Sequential edits to a nanobody against a Cohnella faecalis HEPN AbiU2-like protein

Target, the HEPN AbiU2-like domain-containing protein: MQAGLCGLFGDNQRECLKEFREGGMNKVTKETSQLTQYVILMQVEVIQLLEDFAVWLGFKDDKFKKVSEQTIPTISKAIRQSLLTNILISTCKLYEYPGRNTANVSLRRFLDYFKQNFDKIVQSPVHKNLTIADIEDDLEKIDELNKAITSTFNLRNKILGHIDINYIGDAGKHLADSVRSRDSLLKLINTAAVIIQKHMKPLMCGDLIYPATVASEIKVLKKSLKDYM

Starting nanobody (VHH): QVQLVESGGGLAQAGGSLRLSCAASGRDANPNFMAWFRQPPGKEREFVAAGSRSGGTIYYADSVKGRFTISRDNAKNTVYLQMNSLKPEDTAVYYCAAINIDVGPNEELYLYWGQGTQVTVSS

In silico complex, binder last:
Amino acid sequence: MQAGLCGLFGDNQRECLKEFREGGMNKVTKETSQLTQYVILMQVEVIQLLEDFAVWLGFKDDKFKKVSEQTIPTISKAIRQSLLTNILISTCKLYEYPGRNTANVSLRRFLDYFKQNFDKIVQSPVHKNLTIADIEDDLEKIDELNKAITSTFNLRNKILGHIDINYIGDAGKHLADSVRSRDSLLKLINTAAVIIQKHMKPLMCGDLIYPATVASEIKVLKKSLKDYM
Amino acid sequence: QVQLVESGGGLAQAGGSLRLSCAASGRDANPNFMAWFRQPPGKEREFVAAGSRSGGTIYYADSVKGRFTISRDNAKNTVYLQMNSLKPEDTAVYYCAAINIDVGPNEELYLYWGQGTQVTVSS
Repeated sequence: MQAGLCGLFGDNQRECLKEFREGGMNKVTKETSQLTQYVILMQVEVIQLLEDFAVWLGFKDDKFKKVSEQTIPTISKAIRQSLLTNILISTCKLYEYPGRNTANVSLRRFLDYFKQNFDKIVQSPVHKNLTIADIEDDLEKIDELNKAITSTFNLRNKILGHIDINYIGDAGKHLADSVRSRDSLLKLINTAAVIIQKHMKPLMCGDLIYPATVASEIKVLKKSLKDYM
Repeated sequence: QVQLVESGGGLAQAGGSLRLSCAASGRDANPNFMAWFRQPPGKEREFVAAGSRSGGTIYYADSVKGRFTISRDNAKNTVYLQMNSLKPEDTAVYYCAAINIDVGPNEELYLYWGQGTQVTVSS
């Protein structure tokens, strides 16, 4: 695990945030502090999202499902549905358009804030090498994903809205559509990581690191279920 | 957005060496994390090695530790796999993969993939 991770996935991330706040003498403006809080919050969201996504992929894998449907079908279904719900909520939060009534920190809200306060933020030695072009490049990356973002919002609304009784009864059909949603979701997650990682570098918080234990845990669970059969 | 092209595959004798290259190109052609996977004949694709752009995080499959070395030239957006002490069991199609998050050996989390390059190790 890299030193200097911000303290939201372990003790190092808490220490990184604490060091930033305590080390912020005359060099840290109000605007720089707010921008840093946006980066930390989005970092947390992306890492949790990757973990949920990895577990979801593990549970929907055909080889795993063949075993789990014979042994723990109700638990497996509940886990897949709950994880998909979390994945959709988190992805939509990251890509939400700014509005009056949302408290969510989204990529656009972060980039808009950075752009609006650019001159004050780059006075900090931490951010002095970032440019307006960097911000506009990030906004363009989001714009290129409009179809994937729209699809994800639509899927969230259909699954979570509880207006369409057919969704309650036909979860299997919508899971079949999620093969295409997997690629769209992964692309959205990767783009969020690209944007956030660019802005984490000045903070010396290290790389975004996904804990690599999920695949091995799924294999252990599969073998245990097979042995019980 | 990112295109990956592997090269350097071919035929080697047992005990020999090969060096694979994977060049990234396209709009965001400096992915933070790149990996090698391989698919032996008649078997499932398996993890070989992965490394971060910074070099701070490197993973190896147990079967290749000490024999294979992953390295990276960030100026060329190219990852390399130096394969020494080759064995017939190393015969496979080798694939390059990339994403911008350190996902280690988690094949399902890699977004960009190359077409593969054949490595054949004869006795």

The site was mostly helical. Binder CDR1 faced a charged patch formed by target Asp137, Glu140, Lys141 and Glu144. CDR3 lay against a largely hydrophobic target surface that included Leu50, Phe53, Ala54, the helix around Asn190 and the loop around Tyr210. Residues are numbered sequentially along each chain, not by an antibody scheme. All structures were computed, and every binding effect is a prediction rather than a measurement.

1. The edit p.Asp28Tyr replaced a CDR1 residue that formed a salt bridge with target Lys141. The variant was predicted to be a far weaker binder than the starting design, which remained the running best. It could not be placed reliably on the target, possibly because a bulky neutral ring cannot pair with lysine as a carboxylate does.

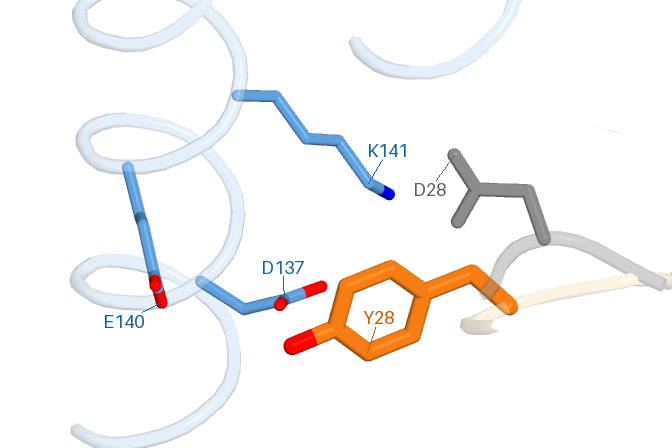
The p.Asp28Tyr variant laid onto the earlier pose, with the old side chain gray, the new one orange and target Asp137, Glu140 and Lys141 blue. Here and below, any dashes link polar atoms that lie close in one sampled model; only those that persist from model to model count as bonds in the text.

2. In CDR3, p.Leu109Glu changed a leucine that rested against target Phe53, Ala54 and Tyr210. Predicted binding was essentially unaffected, and the edit was not kept. The binder shifted, leaving Glu109 only grazing target Leu57 and Leu186. A new salt bridge from binder Arg53 to target Asp207 may have offset the lost packing and a broken bridge from binder Glu44 to target Lys63.

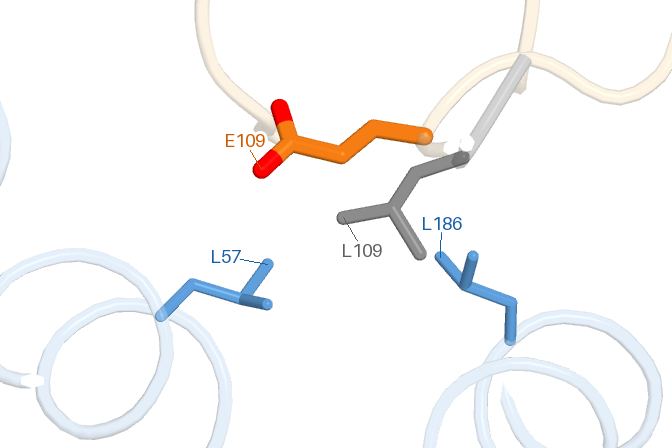
The edit p.Leu109Glu near target Leu57 and Leu186, with the old binder laid onto the new pose.

3. The edit p.Pro105Lys altered a CDR3 residue with no persistent target contact. In the model, binding was probably indistinguishable from that of the running best, and proline stayed. Lysine found no steady partner either, which likely explains the tolerance.

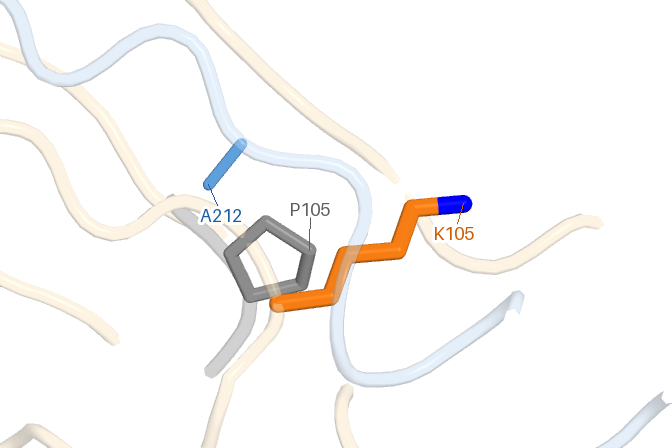
The edit p.Pro105Lys near target Ala212.

4. The design p.Arg53Ser + p.Ile101Asp changed a CDR2 arginine without a lasting contact and a CDR3 isoleucine seated against target Leu50, Ala193 and Leu208. Predicted affinity diminished greatly, and both edits were dropped. No dependable pose emerged. Burying a charge among hydrophobic residues was the likelier cause, although neither edit was tested alone.

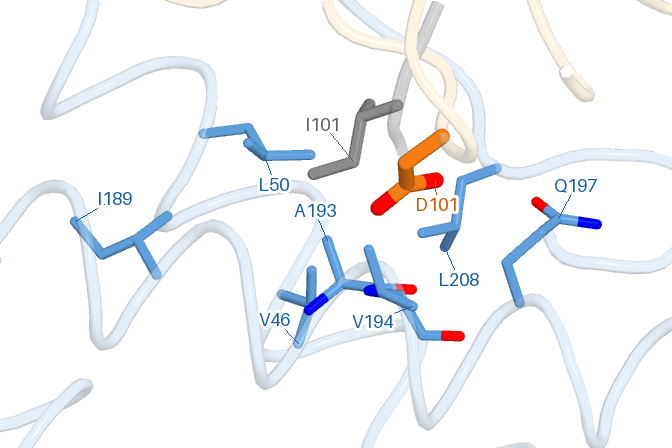
The edit p.Ile101Asp among target residues including Leu50, Ile189, Ala193 and Leu208.

5. The edit p.Tyr110Phe removed the hydroxyl from a CDR3 residue that brushed target Leu186. Taken on its own, it appeared to favor binding in the model, and this design became the running best. Phe110 kept the same marginal contact, while binder Glu108 gained a backbone hydrogen bond to target Arg182. The benefit may therefore have been indirect, through a small adjustment of the loop.

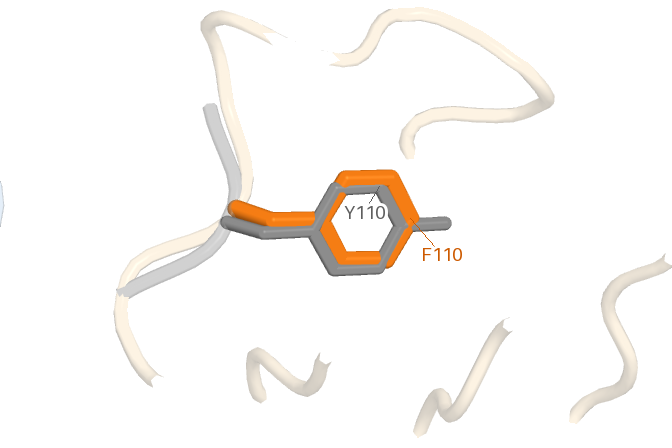
The edit p.Tyr110Phe, with no target residue close enough to be drawn.

6. In CDR2, p.Ser52Trp + p.Ser54Ala changed two serines near target Asp207, which Ser52 touched lightly and Ser54 engaged through a hydrogen bond. The binder's predicted hold loosened sharply, and the serines were retained. The model gave no trustworthy pose. Loss of the hydrogen bond, crowding by tryptophan or both could have been responsible.

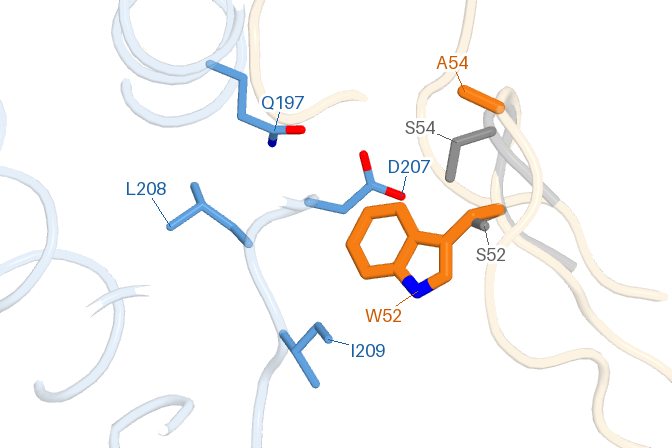
The p.Ser52Trp + p.Ser54Ala variant laid onto the earlier pose, near target Gln197, Asp207, Leu208 and Ile209.

7. The edit p.Asn100His replaced a CDR3 residue that lay against target Asn190 and Val194, with backbone hydrogen bonds to Asn190 and Gln197 and a further hydrogen bond to Asn190. The variant was a weaker predicted binder than the running best and was discarded. His100 kept the packing but, of those bonds, only the backbone one to Asn190. Binder Asn32, Asp102 and Glu108 also lost hydrogen bonds, suggesting that the rigid ring disturbed the surrounding fit.

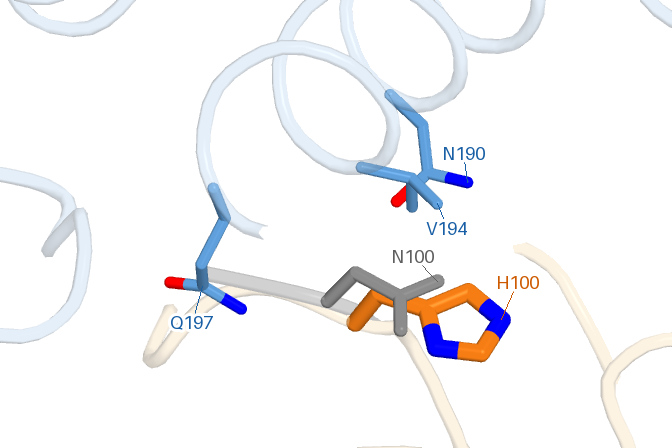
The edit p.Asn100His beside target Asn190, Val194 and Gln197.

8. The design p.Asn100Gln + p.Asn106Asp changed the same residue along with CDR3 Asn106, which skimmed target Tyr210, Ala212 and Ala215. Predicted binding was better, and both edits joined p.Tyr110Phe in the running best. Gln100 kept the backbone bond to target Asn190 and packed against Ala193 and Val194. Binder Asp106 settled on target Ala215, and binder Leu109 reached target Leu50. Improved packing may have outweighed the hydrogen bonds lost, but the gain could not be assigned to either edit.

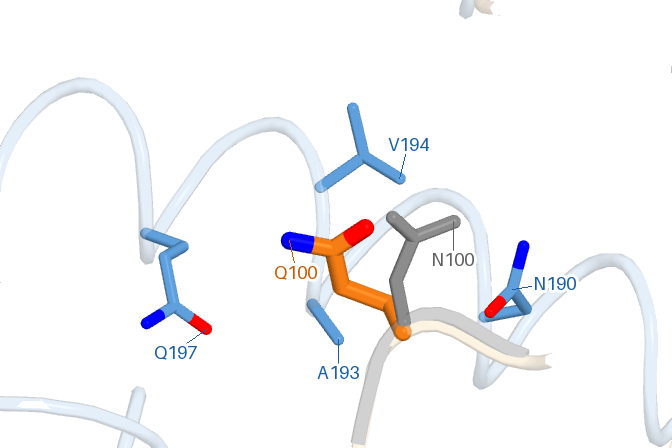
The edit p.Asn100Gln beside target Asn190, Ala193, Val194 and Gln197.

9. The edit p.Ile99Leu reshaped a CDR3 side chain that pressed against target Leu186 and Asn190. The modeled binding was far looser than that of the running best, so isoleucine stayed. Leu99 lost the Leu186 contact, and binder Glu108 came close to the like-charged target Asp61. Since both side chains are hydrophobic and equal in size, the branching of isoleucine probably mattered.

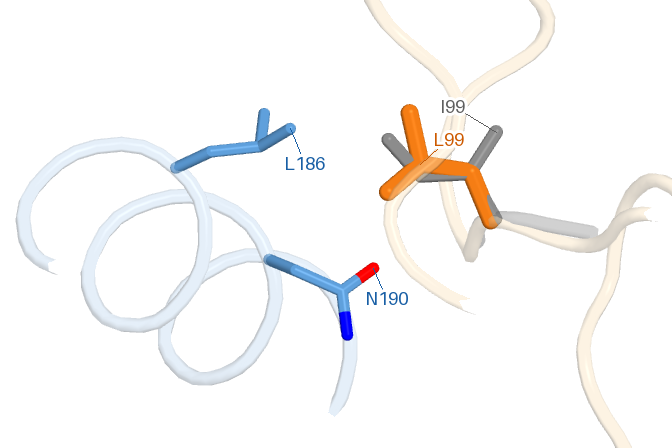
The edit p.Ile99Leu beside target Leu186 and Asn190.

10. The edit p.Leu109Ala shortened a side chain that now contacted target Leu50, Phe53, Ala54 and Tyr210. Predicted affinity improved over the running best, and the edit was carried forward. Ala109 only grazed target Leu186, and the binder shifted into a pose in which its Val103 covered target Phe53, Ala54 and Leu57. Binder Tyr59 gained a hydrogen bond to the backbone of target Ala212, and binder Arg27 gained packing against target Lys141. The small, uncharged residue plausibly allowed a better overall seating, despite the loss of the binder's Glu44 salt bridge and some Ile101 packing.

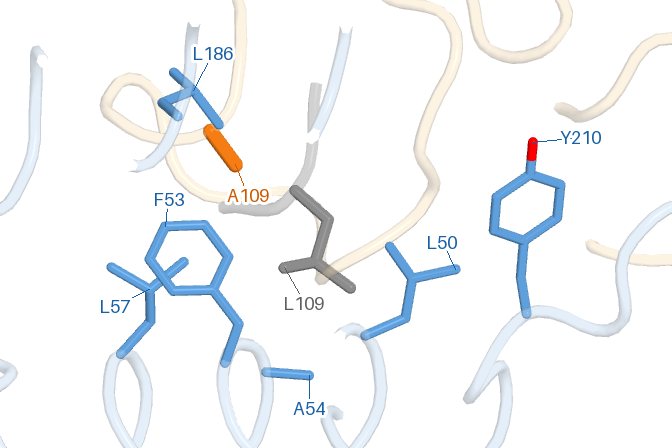
The edit p.Leu109Ala with target Leu50, Phe53, Ala54, Leu57, Leu186 and Tyr210.

11. The edit p.Glu108Tyr replaced a CDR3 residue that leaned on target Arg182. By itself it appeared binding-neutral in the model, and it was not adopted. Tyr108 leaned on the same arginine, implying that this contact did not require a negative charge.

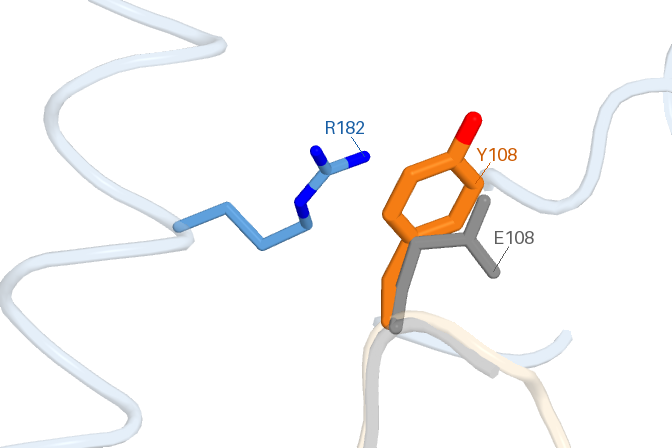
The edit p.Glu108Tyr beside target Arg182.

12. The edit p.Ala109Trp enlarged the residue that had only slight contact with target Leu186. The predicted hold on the target loosened greatly, and alanine was retained. Trp109 packed against target Phe53, Ala54, Leu57, Leu186 and Tyr210. However, binder Tyr59 lost target Ala212 and Ala215, and binder Asp62 lost its salt bridge to target Lys219. Bulk here apparently added local packing at the expense of more valuable contacts elsewhere.

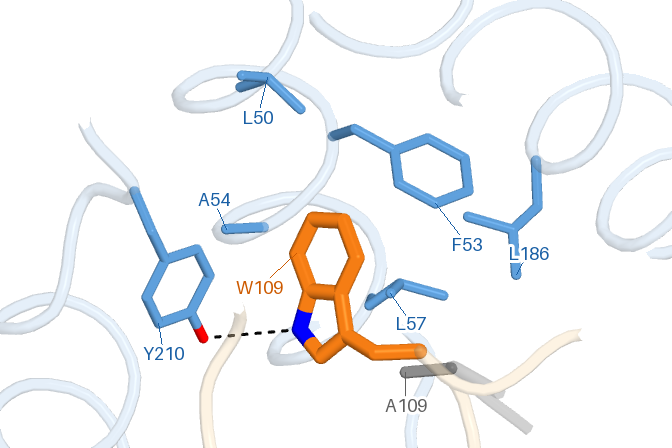
The edit p.Ala109Trp with target Leu50, Phe53, Ala54, Leu57, Leu186 and Tyr210.

13. The edit p.Gln100Tyr replaced a residue that now hydrogen-bonded to target Asn190 and Tyr210 and lay against Ala193 and Val194. The variant was computed to be a far weaker binder than the running best and was dropped. Tyr100 kept only the backbone bond to Asn190 and the Val194 contact. As with histidine, a ring seemed to fit this position less well than an amide.

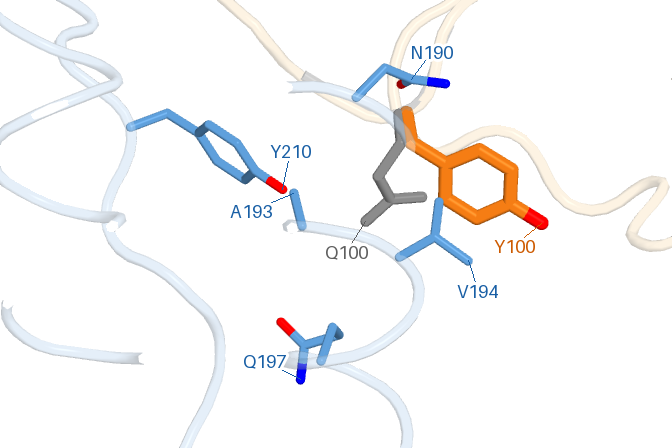
The edit p.Gln100Tyr with target Asn190, Ala193, Val194, Gln197 and Tyr210.

14. The design p.Arg27Tyr + p.Tyr112Leu changed the CDR1 arginine that formed salt bridges with target Asp137, Glu140 and Glu144, and a CDR3 tyrosine in glancing contact with target Asn190. Predicted binding was far worse, and neither edit was kept. No reliable pose was found. Removing the positive charge from the acidic patch was a plausible cause, but the edit at position 112 may also have contributed.

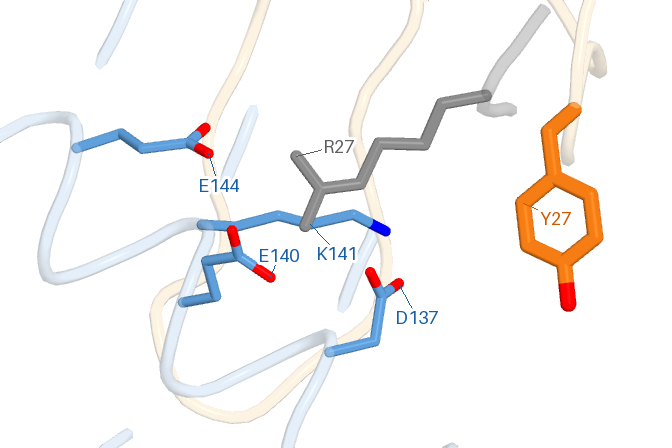
The edit p.Arg27Tyr laid onto the earlier pose, near target Asp137, Glu140, Lys141 and Glu144.

15. The edit p.Tyr112Asn changed only the tyrosine that brushed target Asn190. Binding was predicted to be far looser than for the running best, and tyrosine stayed. Asn112 made no lasting contact, and the binder adopted a different pose. So slight a lost contact did not explain the effect; the ring may instead have supported the shape of CDR3.

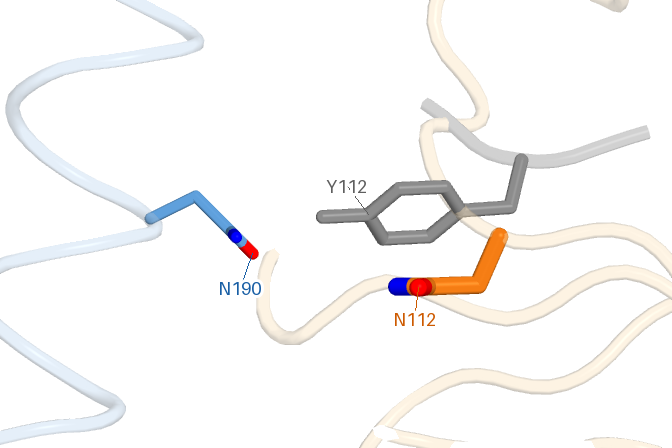
The edit p.Tyr112Asn near target Asn190.

16. The design p.Arg27Ile + p.Asp102Glu replaced the arginine at the acidic patch and lengthened a CDR3 residue resting on target Tyr210. Predicted affinity fell far below that of the running best, and both edits were discarded. Ile27 had no steady contact, whereas Glu102 still rested on Tyr210. This pointed to the lost salt bridges, although the edits were not separated.

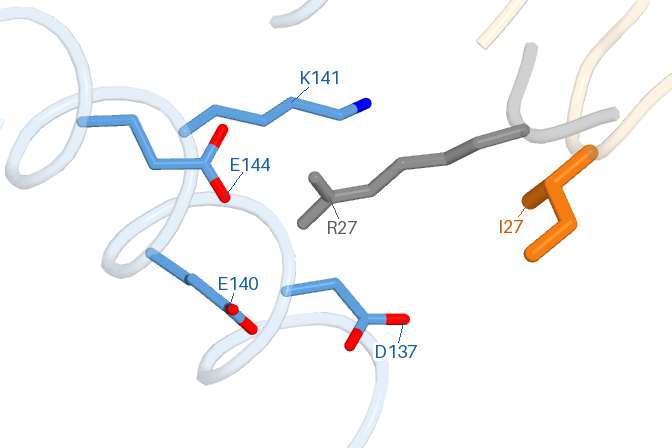
The edit p.Arg27Ile near target Asp137, Glu140, Lys141 and Glu144.

The best design overall was design 10, carrying p.Asn100Gln + p.Asn106Asp + p.Leu109Ala + p.Tyr110Phe. It was predicted to bind far better than the starting nanobody, and its interface was modeled with confidence.

Final nanobody: QVQLVESGGGLAQAGGSLRLSCAASGRDANPNFMAWFRQPPGKEREFVAAGSRSGGTIYYADSVKGRFTISRDNAKNTVYLQMNSLKPEDTAVYYCAAIQIDVGPDEEAFLYWGQGTQVTVSS

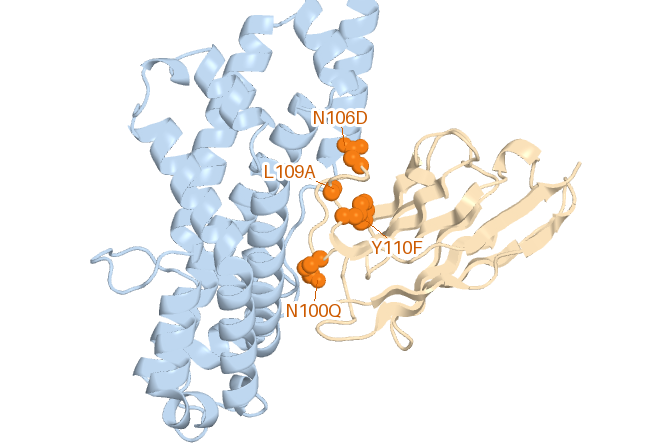
The whole final complex, with the target pale blue, the binder pale orange and side chains that differ from the start as orange spheres.

The predictions favored a binder with a hydrophobic CDR3 core. Binder Ile99 and Leu111 lay against target Leu186 and Asn190, binder Ile101 against target Leu50, Ile189 and Tyr210, and binder Val103 over target Phe53, Ala54 and Leu57. They also favored an amide at binder position 100 (glutamine, tested together with Asp106), a small uncharged residue at 109, phenylalanine at 110 and tyrosine at 112. Polar contacts flanked this core: binder Arg27 and Asp28 complemented the target's charged patch, while binder Tyr59 and Asp62 reached target Ala212 and Lys219, respectively. Binder positions 105 and 108 tolerated the substitutions tried.

The predictions argued against rings at binder position 100, leucine at 99, tryptophan at 109 and tyrosine at 28. On the weaker evidence of paired edits, they also argued against removing Arg27, placing a charge at 101 or replacing Ser52 and Ser54. More packing by a single side chain was not favored when it came at the cost of contacts across the wider interface.